Engineer: The target is a bacterial SiaC family regulatory phosphoprotein domain-containing protein.

Target sequence: MENLIIEKTKSTPGINFDAASGLMQLKGESFPENVVKFYAPVIDWIKDYLSCETKEITLEFEIIYFNSSTSKVFMTIFDLLDEEVANGKSIKVKWLCDSENETAIECGEEFQEDVKLLPFEIETF

Starting minibinder: SPLKAVKRSLATLDGLHRAAMKRGDKEAVRRVAAIKRILMQDYDYYEEQSKRRKAANGGEDDDDQ

Modelled complex:
Amino acid sequence: MENLIIEKTKSTPGINFDAASGLMQLKGESFPENVVKFYAPVIDWIKDYLSCETKEITLEFEIIYFNSSTSKVFMTIFDLLDEEVANGKSIKVKWLCDSENETAIECGEEFQEDVKLLPFEIETF
Amino acid sequence: SPLKAVKRSLATLDGLHRAAMKRGDKEAVRRVAAIKRILMQDYDYYEEQSKRRKAANGGEDDDDQ
């Protein structure tokens, strides 16, 4: 299946999902006007990839700031992944934050507490 | 509608949150984040109530606007 590449904008993250490696990267800021429109192809790609792939999958989230509607989308993604891990898929999430970004770190800790089976690692730099 | 009111409040708080981060006001950031966490619970609650009304009414609900 094709890679998903979406260019970063001021209000939306860059998306770089690599089908060959199973590395899925989201990087930047996220406060889109229409969160559903932006993230629908992102979520659809993840679902399609998981339906046909058995290799180890790593999602990297390096989001400096995200609004409340984005946080609901992220939790929807993590819930989806949690169910896939329960079904035997090998998936982990890396939540990457500047060590001075207290908001991002705290949000990552809240997501980590909310997931059940999904390996969720918070990495600061 | 309560769902629309919560969504508007969260949008305002999102703006205050980002502005506080930009100016380095760490206390304001923590206070706004705490309020947003509470309102996200309200969002979830009223979103679920809206889904129940849609199921009962055959899919129409003014709160979706």
């Amino acid at each position: 299946m094709e890679n998903l590449i979406i260019e970063k904008t001021k209000s939306t993250p860059g998306i770089n999902f690599d089908a060959a490696s199973g590395l899925m990267q989201l990087k930047g800021e996220s406060f889109p006007e229409n969160v559903v429109k932006f993230y629908a192809p992102v979520i659809d790609w993840i679902k399609d990839y998981l339906s046909c792939e058995t290799k180890e999958i790593t999602l990297e989230f390096e989001i400096i700031y995200f609004n409340s509607s984005t946080s609901k989308v992220f939790m929807t993604i993590f819930d989806l992944l949690d169910e896939e891990v329960a079904n035997g898929k090998s998936i982990k999430v890396k939540w990457l934050c500047d060590s001075e970004n207290e908001t991002a770190i705290e949000c990552g800790e809240e997501f980590q507490e909310d997931v059940k089976l999904l390996p969720f690692e918070i990495e600061t730099f | 509608s309560p769902l629309k009111a919560v969504k508007r409040s969260l949008a305002t708080l999102d703006g205050l949150h980002r502005a506080a981060m930009k100016r380095g006001d760490k206390e304001a950031v923590r206070r706004v984040a705490a309020i947003k966490r509470i309102l996200m619970q309200d969002y979830d609650y009223y979103e679920e109530q809206s889904k129940r009304r849609k199921a009962a009414n055959g899919g129409e609900d003014d709160d979706d606007q």

Analyst: All structures and changes in binding here are predictions, not measurements.

Engineer: What does Arg37Asn, in the binder's second helix, do in the first round?

Analyst: It ranks far worse than the start. Arg37 forms salt bridges with Glu106 and Glu110 on a target helix, and the variant has no reliable pose. Asparagine is short and neutral, so it probably lacks both the reach and the charge for that acidic patch.

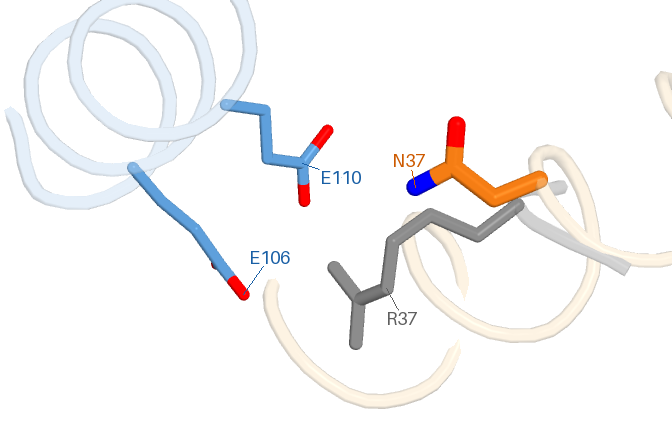
Arg37Asn overlaid on the earlier pose, with the old side chain gray, the new one orange and target Glu106 and Glu110 blue. These views use one predicted model apiece and draw its polar contacts as dashes; the text follows the consensus of the predictions, so the two can differ.

Engineer: And Glu47Arg, farther along that helix?

Analyst: That comes out behind in the prediction. Glu47 pairs with the target's Lys72, whereas the arginine version cannot be placed with confidence. Reversing the charge plausibly turns attraction into repulsion.

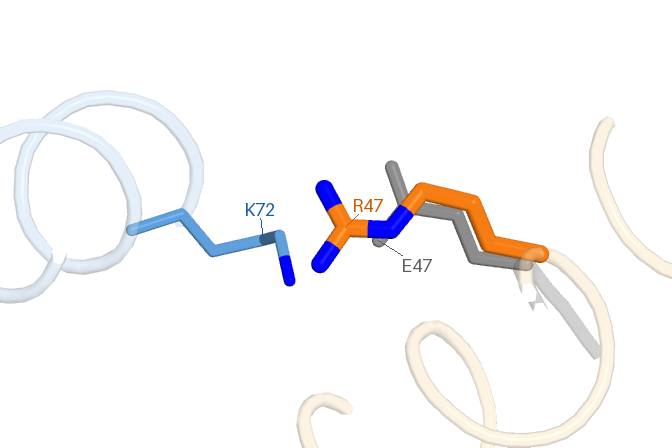
Glu47Arg laid onto the earlier pose beside target Lys72.

Engineer: How does Leu10Tyr + Asp44Trp + Glu47Lys fare?

Analyst: It is predicted to be very damaging. In the starting binder, Leu10 of the first helix rests against target Ser68, while Asp44 and Glu47 pair with target Lys72. The variant's placement is uncertain. Swapping those acids for a bulky ring and a positive charge may be the cause, but the edits cannot be separated.

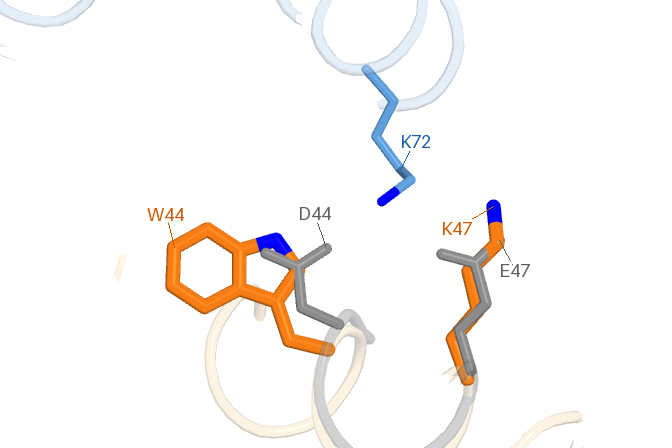
Asp44Trp + Glu47Lys on the earlier pose, with target Lys72.

Engineer: What about Asp14Glu + Asp44Glu, which keeps both charges?

Analyst: The pair ranks far lower, with no dependable pose. Binder Asp14 lies against the target's Asn67 and Ser68, hydrogen bonds to the side chain and backbone of Ser68, and has a backbone hydrogen bond to target Tyr65. An extra methylene could upset that close fit, or the pairing of Asp44 with target Lys72.

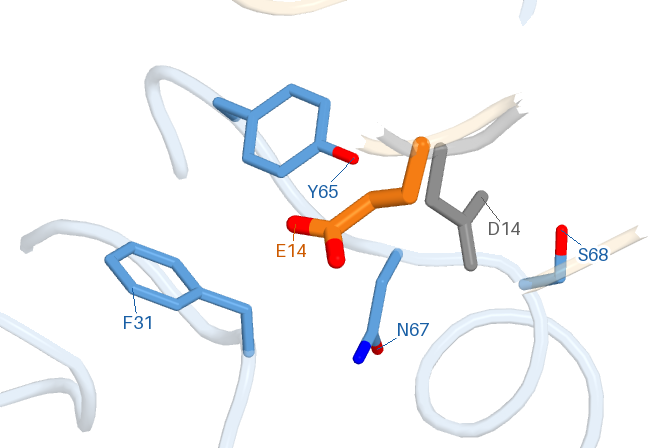
Asp14Glu on the earlier pose among target Phe31, Tyr65, Asn67 and Ser68.

Engineer: What happens with Lys26Arg + Tyr43Trp, both in the second helix?

Analyst: This design ranks better and replaces the start as the incumbent. Lys26 only grazes target Glu102, but Arg26 forms a salt bridge with it. Tyr43 leans on target Lys72, and the larger Trp43 also covers Ser68 and Ser69. The added charge pairing, the broader packing or both could account for the gain.

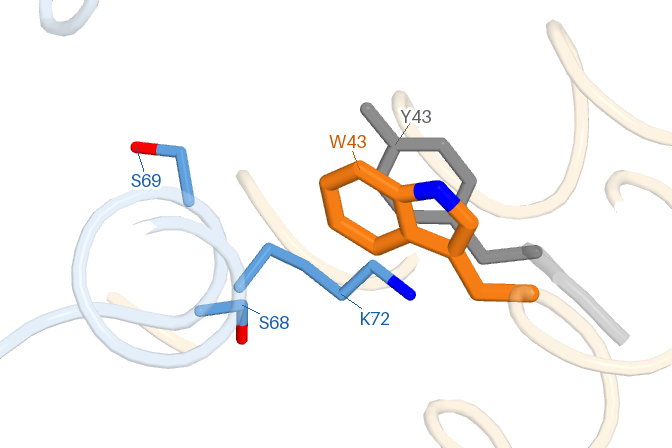
Tyr43Trp with target Ser68, Ser69 and Lys72.

Engineer: From that incumbent, what does Asp14Met + His17Thr + Trp43Tyr give?

Analyst: It falls far behind in the prediction, and no pose is convincing. Methionine cannot reproduce the side-chain hydrogen bonding of Asp14, threonine lacks the ring that His17 sets against target Tyr65, and tyrosine shrinks the aromatic surface at binder position 43 again. Any of these may contribute.

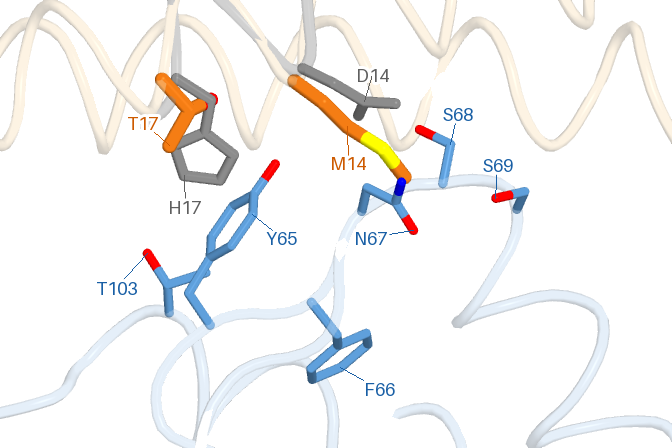
Asp14Met + His17Thr on the earlier pose, with target Tyr65, Phe66, Asn67, Ser68, Ser69 and Thr103.

Engineer: And Asp14Asn alone?

Analyst: It is predicted to bind much more weakly, with no trustworthy placement. Asparagine is about the size of aspartate, but is neutral and replaces an accepting oxygen with a donor group. That suggests the target's Ser68, with its backbone NH and hydroxyl, favors a carboxylate.

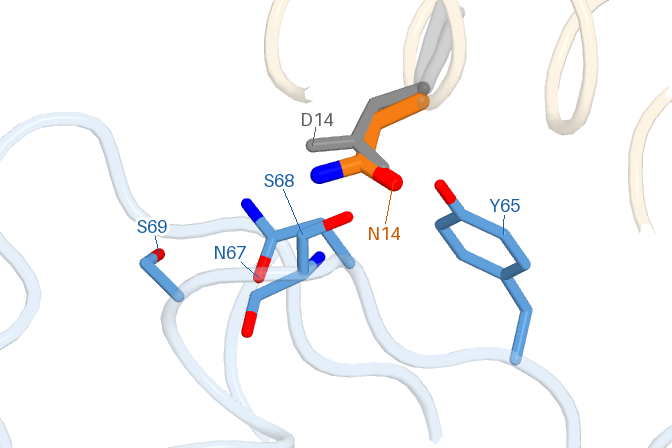
Asp14Asn overlaid on the earlier pose near target Tyr65, Asn67, Ser68 and Ser69.

Engineer: The next round is His17Tyr + Arg18Lys, in the first helix. How does it rank?

Analyst: Far below the incumbent. There, both original residues touch target Tyr65, and Arg18 also meets the target's Phe31 and pairs with its Glu29. The variant has no clear pose. Tyrosine might crowd the site, or lysine might miss the packing that arginine's flat guanidinium offers aromatic rings.

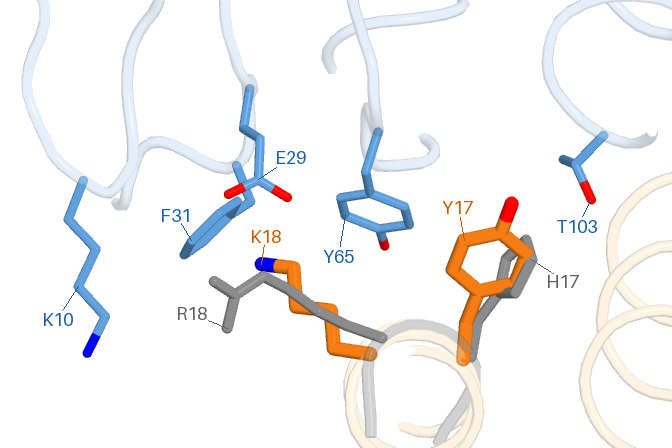
His17Tyr + Arg18Lys on the earlier pose, with target Lys10, Glu29, Phe31, Tyr65 and Thr103.

Engineer: What about Arg18Met + Glu47His?

Analyst: That ranks worse. Met18 still lies against the target's Phe31 and Tyr65 but gives up the salt bridge to Glu29. His47 makes no lasting contact, so the link from that position to target Lys72 goes too. Lost charge pairing is a likely cause, though this round cannot say which loss matters.

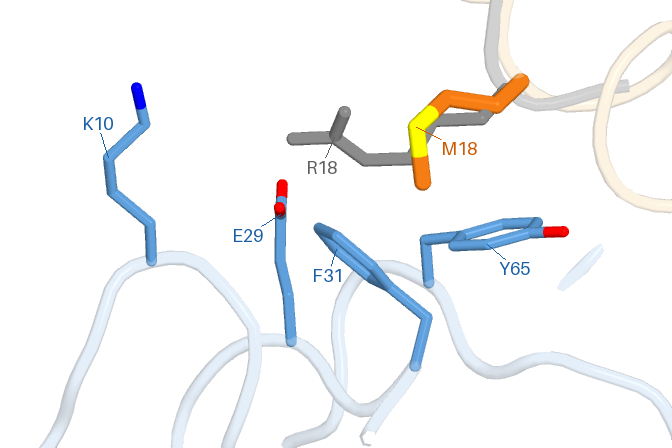
Arg18Met with target Lys10, Glu29, Phe31 and Tyr65.

Engineer: What does Glu47Leu do by itself?

Analyst: It is predicted to be tolerated, ranking about level, and the incumbent stays. The salt bridge to target Lys72 disappears, as does the contact of binder Trp43 with target Ser68. So that bridge looks dispensable, which points toward repulsion for Glu47Arg and toward Arg18Met in the previous round.

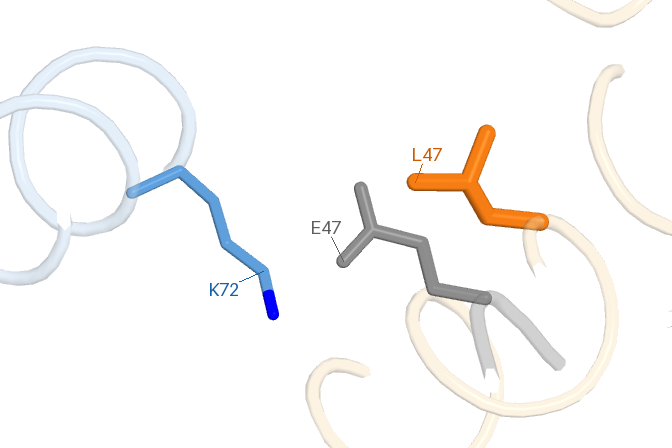
Glu47Leu beside target Lys72.

Engineer: And Gln41Val, in the second helix?

Analyst: The ranking is essentially unchanged, and the edit is not carried forward. Neither glutamine nor valine makes persistent contact with the target, which probably explains the indifference.

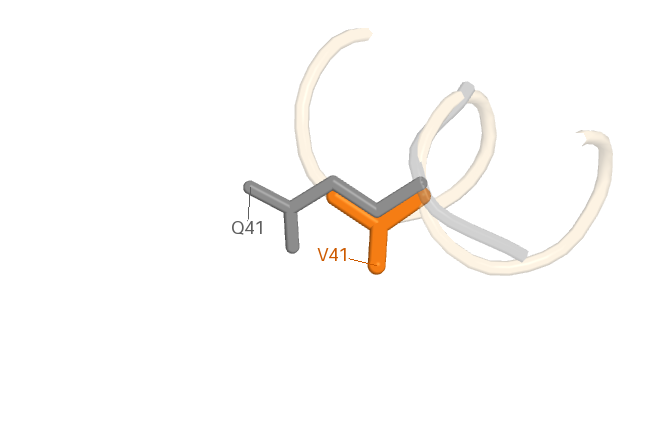
Gln41Val, with no target residue near enough to draw.

Engineer: How does Asp14Phe + Arg18Met compare?

Analyst: It ranks far worse, and its position on the target is unresolved. Phenylalanine puts a large nonpolar ring where Asp14 hydrogen bonds to target Ser68, and methionine removes the charge facing target Glu29. Both could hurt, in line with earlier rounds.

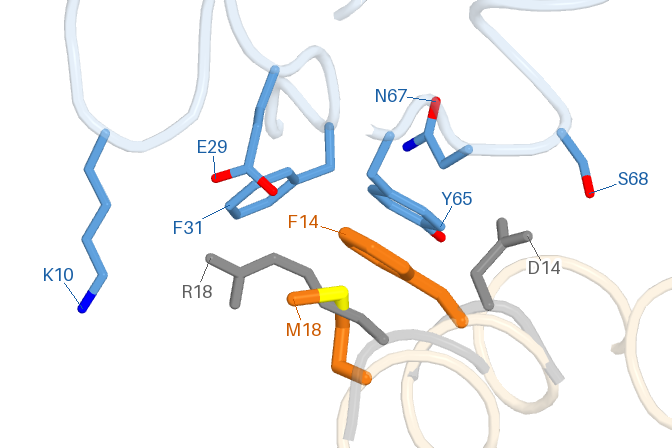
Asp14Phe + Arg18Met on the earlier pose, with target Lys10, Glu29, Phe31, Tyr65, Asn67 and Ser68.

Engineer: What comes of Met40His?

Analyst: The prediction puts it far behind. Met40, in the binder's second helix, nestles against target Ser68 and Lys72, while the histidine variant has no reliable pose. A flexible, nonpolar chain may follow that surface in a way a rigid, polar ring cannot.

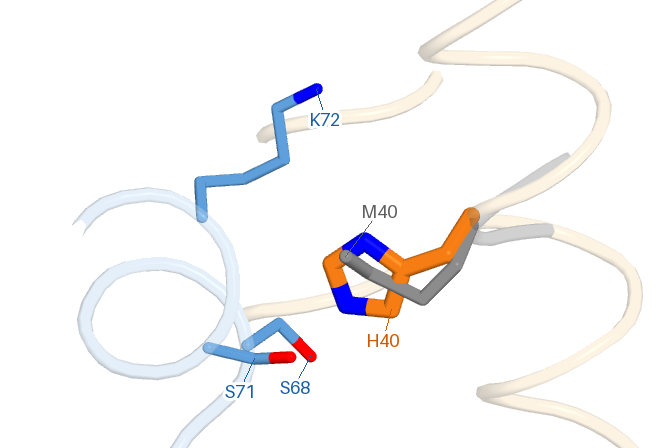
Met40His laid onto the earlier pose by target Ser68, Ser71 and Lys72.

Engineer: And His17Ile + Arg37Leu?

Analyst: Binding is predicted to be much weaker. Leu37 still touches target Glu110 but loses the salt bridges to it and Glu106, and Ile17 only brushes target Tyr65, where histidine packs. Binder Lys36 gains contact with target Ser68, evidently too little to compensate. Given Arg37Asn, the lost charge is a reasonable suspect, though Ile17 may share the blame.

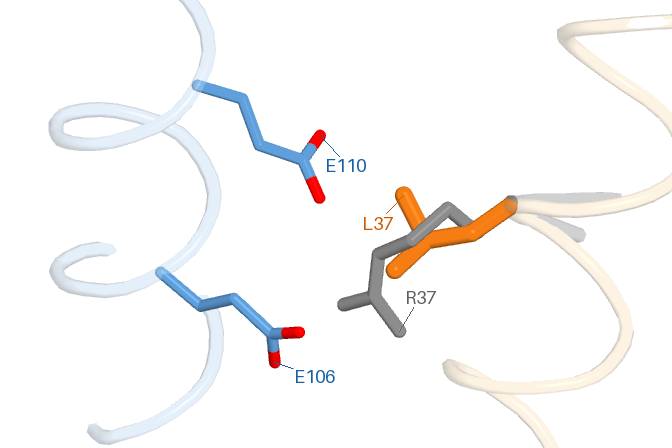
Arg37Leu with target Glu106 and Glu110.

Engineer: Where does Leu10Tyr + Trp43Gln land?

Analyst: Far lower in the ranking, without a credible pose. Glutamine lacks the broad ring that Trp43 spreads over target Ser68, Ser69 and Lys72, and tyrosine may be too bulky where Leu10 meets that same Ser68. Neither edit appears alone, so the cause stays open.

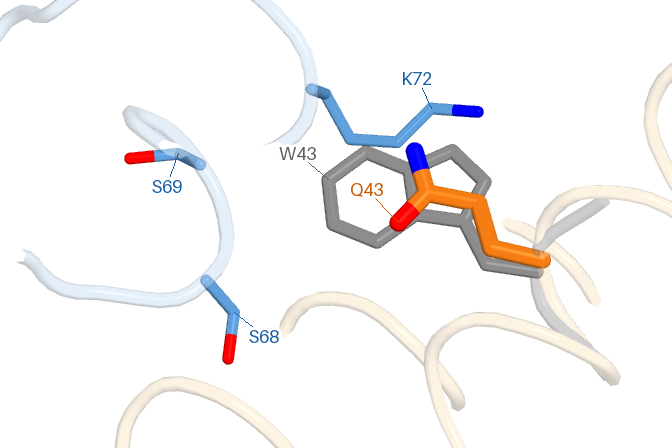
Trp43Gln on the earlier pose, with target Ser68, Ser69 and Lys72.

Engineer: What about Met21Lys + Glu47His?

Analyst: Together they are predicted to be highly damaging, and the pose becomes uncertain. Met21, in the first helix, rests on target Tyr65, and Glu47 pairs with target Lys72. Since leucine is tolerated at binder position 47, putting a charge in place of Met21 seems the likelier problem, but histidine is not cleared.

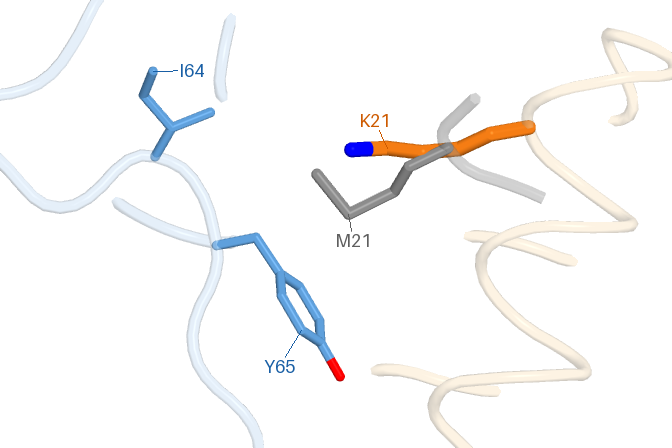
Met21Lys overlaid on the earlier pose near target Ile64 and Tyr65.

Engineer: How does Ala11Glu + Ala33Arg + Gln41Lys fare?

Analyst: It comes out ahead in the prediction and becomes the incumbent. Ala33, in the second helix, hardly reaches target Thr103, whereas Arg33 packs against it and forms salt bridges with the target's Glu106 and Glu110. Binder His17 also gains a hydrogen bond to Thr103. Binder positions 11 and 41 have no stable target contact before or after. Arg33 offers the most visible explanation, but the gain belongs to the set.

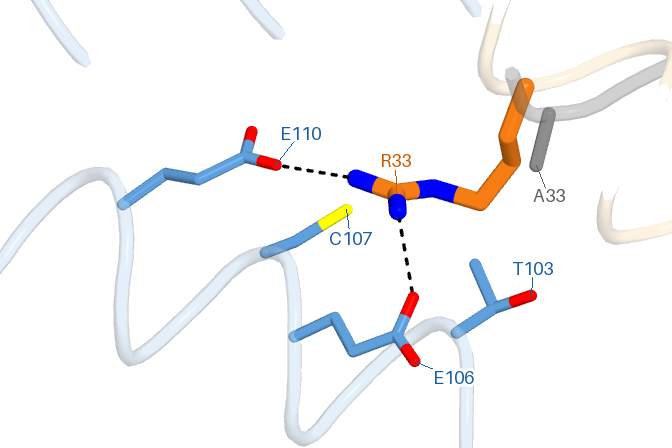
Ala33Arg with target Thr103, Glu106, Cys107 and Glu110.

Engineer: From there, what does Arg33Gln + Asp44Glu + Glu47Gln do?

Analyst: It ranks far worse and cannot be confidently placed. The glutamines remove the positive charge of Arg33 facing target Glu106 and Glu110 and a negative charge facing target Lys72, while Glu44 lengthens the acid left beside that lysine. Poorer charge pairing is plausible, without singling out an edit.

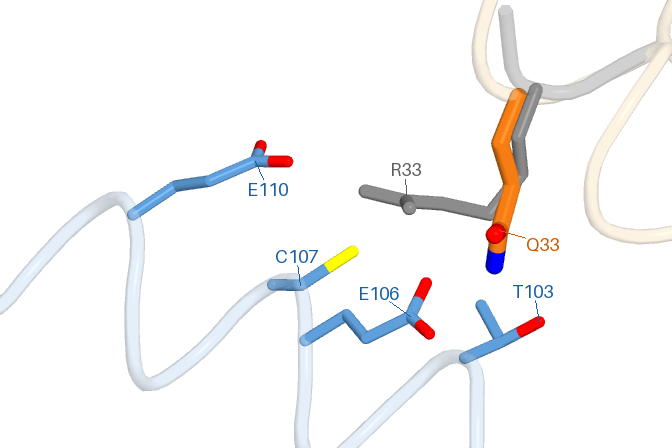
Arg33Gln on the earlier pose, with target Thr103, Glu106, Cys107 and Glu110.

Engineer: And His17Gln?

Analyst: It is predicted to be advantageous and is kept. His17 packs against target Tyr65 and hydrogen bonds to Thr103, yet Gln17 only skims both. Binder Asp14 also loses its backbone hydrogen bond to Tyr65, and binder Met40 and Trp43 lose contact with target Ser68. The contacts do not explain this gain.

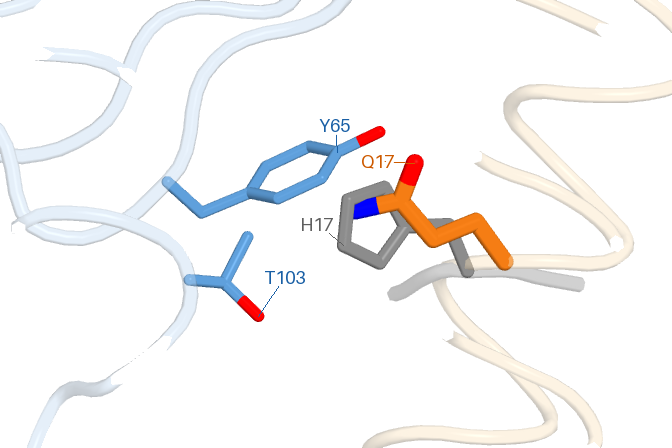
His17Gln with target Tyr65 and Thr103.

Engineer: Which design is best overall?

Analyst: That one, carrying Ala11Glu + His17Gln + Lys26Arg + Ala33Arg + Gln41Lys + Tyr43Trp. It ranks far better than the start, with a confidently predicted interface.

Final sequence: SPLKAVKRSLETLDGLQRAAMKRGDREAVRRVRAIKRILMKDWDYYEEQSKRRKAANGGEDDDDQ

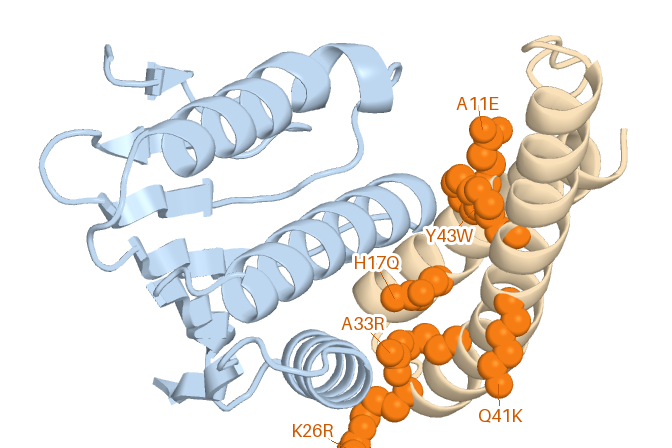
The final complex, with the target pale blue, the binder pale orange and side chains that differ from the start as orange spheres.

Engineer: So what does this target want from a binder?

Analyst: On the binder's first helix, the predictions favor aspartate at 14 to hydrogen bond with target Ser68, arginine at 18 for target Glu29 and Tyr65, and glutamine over histidine at 17, for unclear reasons. Leu10 and Met21 supply nonpolar packing, though their evidence comes only from combined edits.

On the second helix, they favor arginines at 26, 33 and 37 facing the target's acidic Glu102, Glu106 and Glu110. Around target Lys72, the best design has flexible Met40, broad aromatic Trp43 and the short acid Asp44. Binder position 41 is permissive, and 47 can trade its acid for leucine.

The clearest things to avoid, by these predictions, are neutralizing Asp14, replacing Arg37 with a short neutral side chain, putting histidine at 40 and placing a positive charge at 47.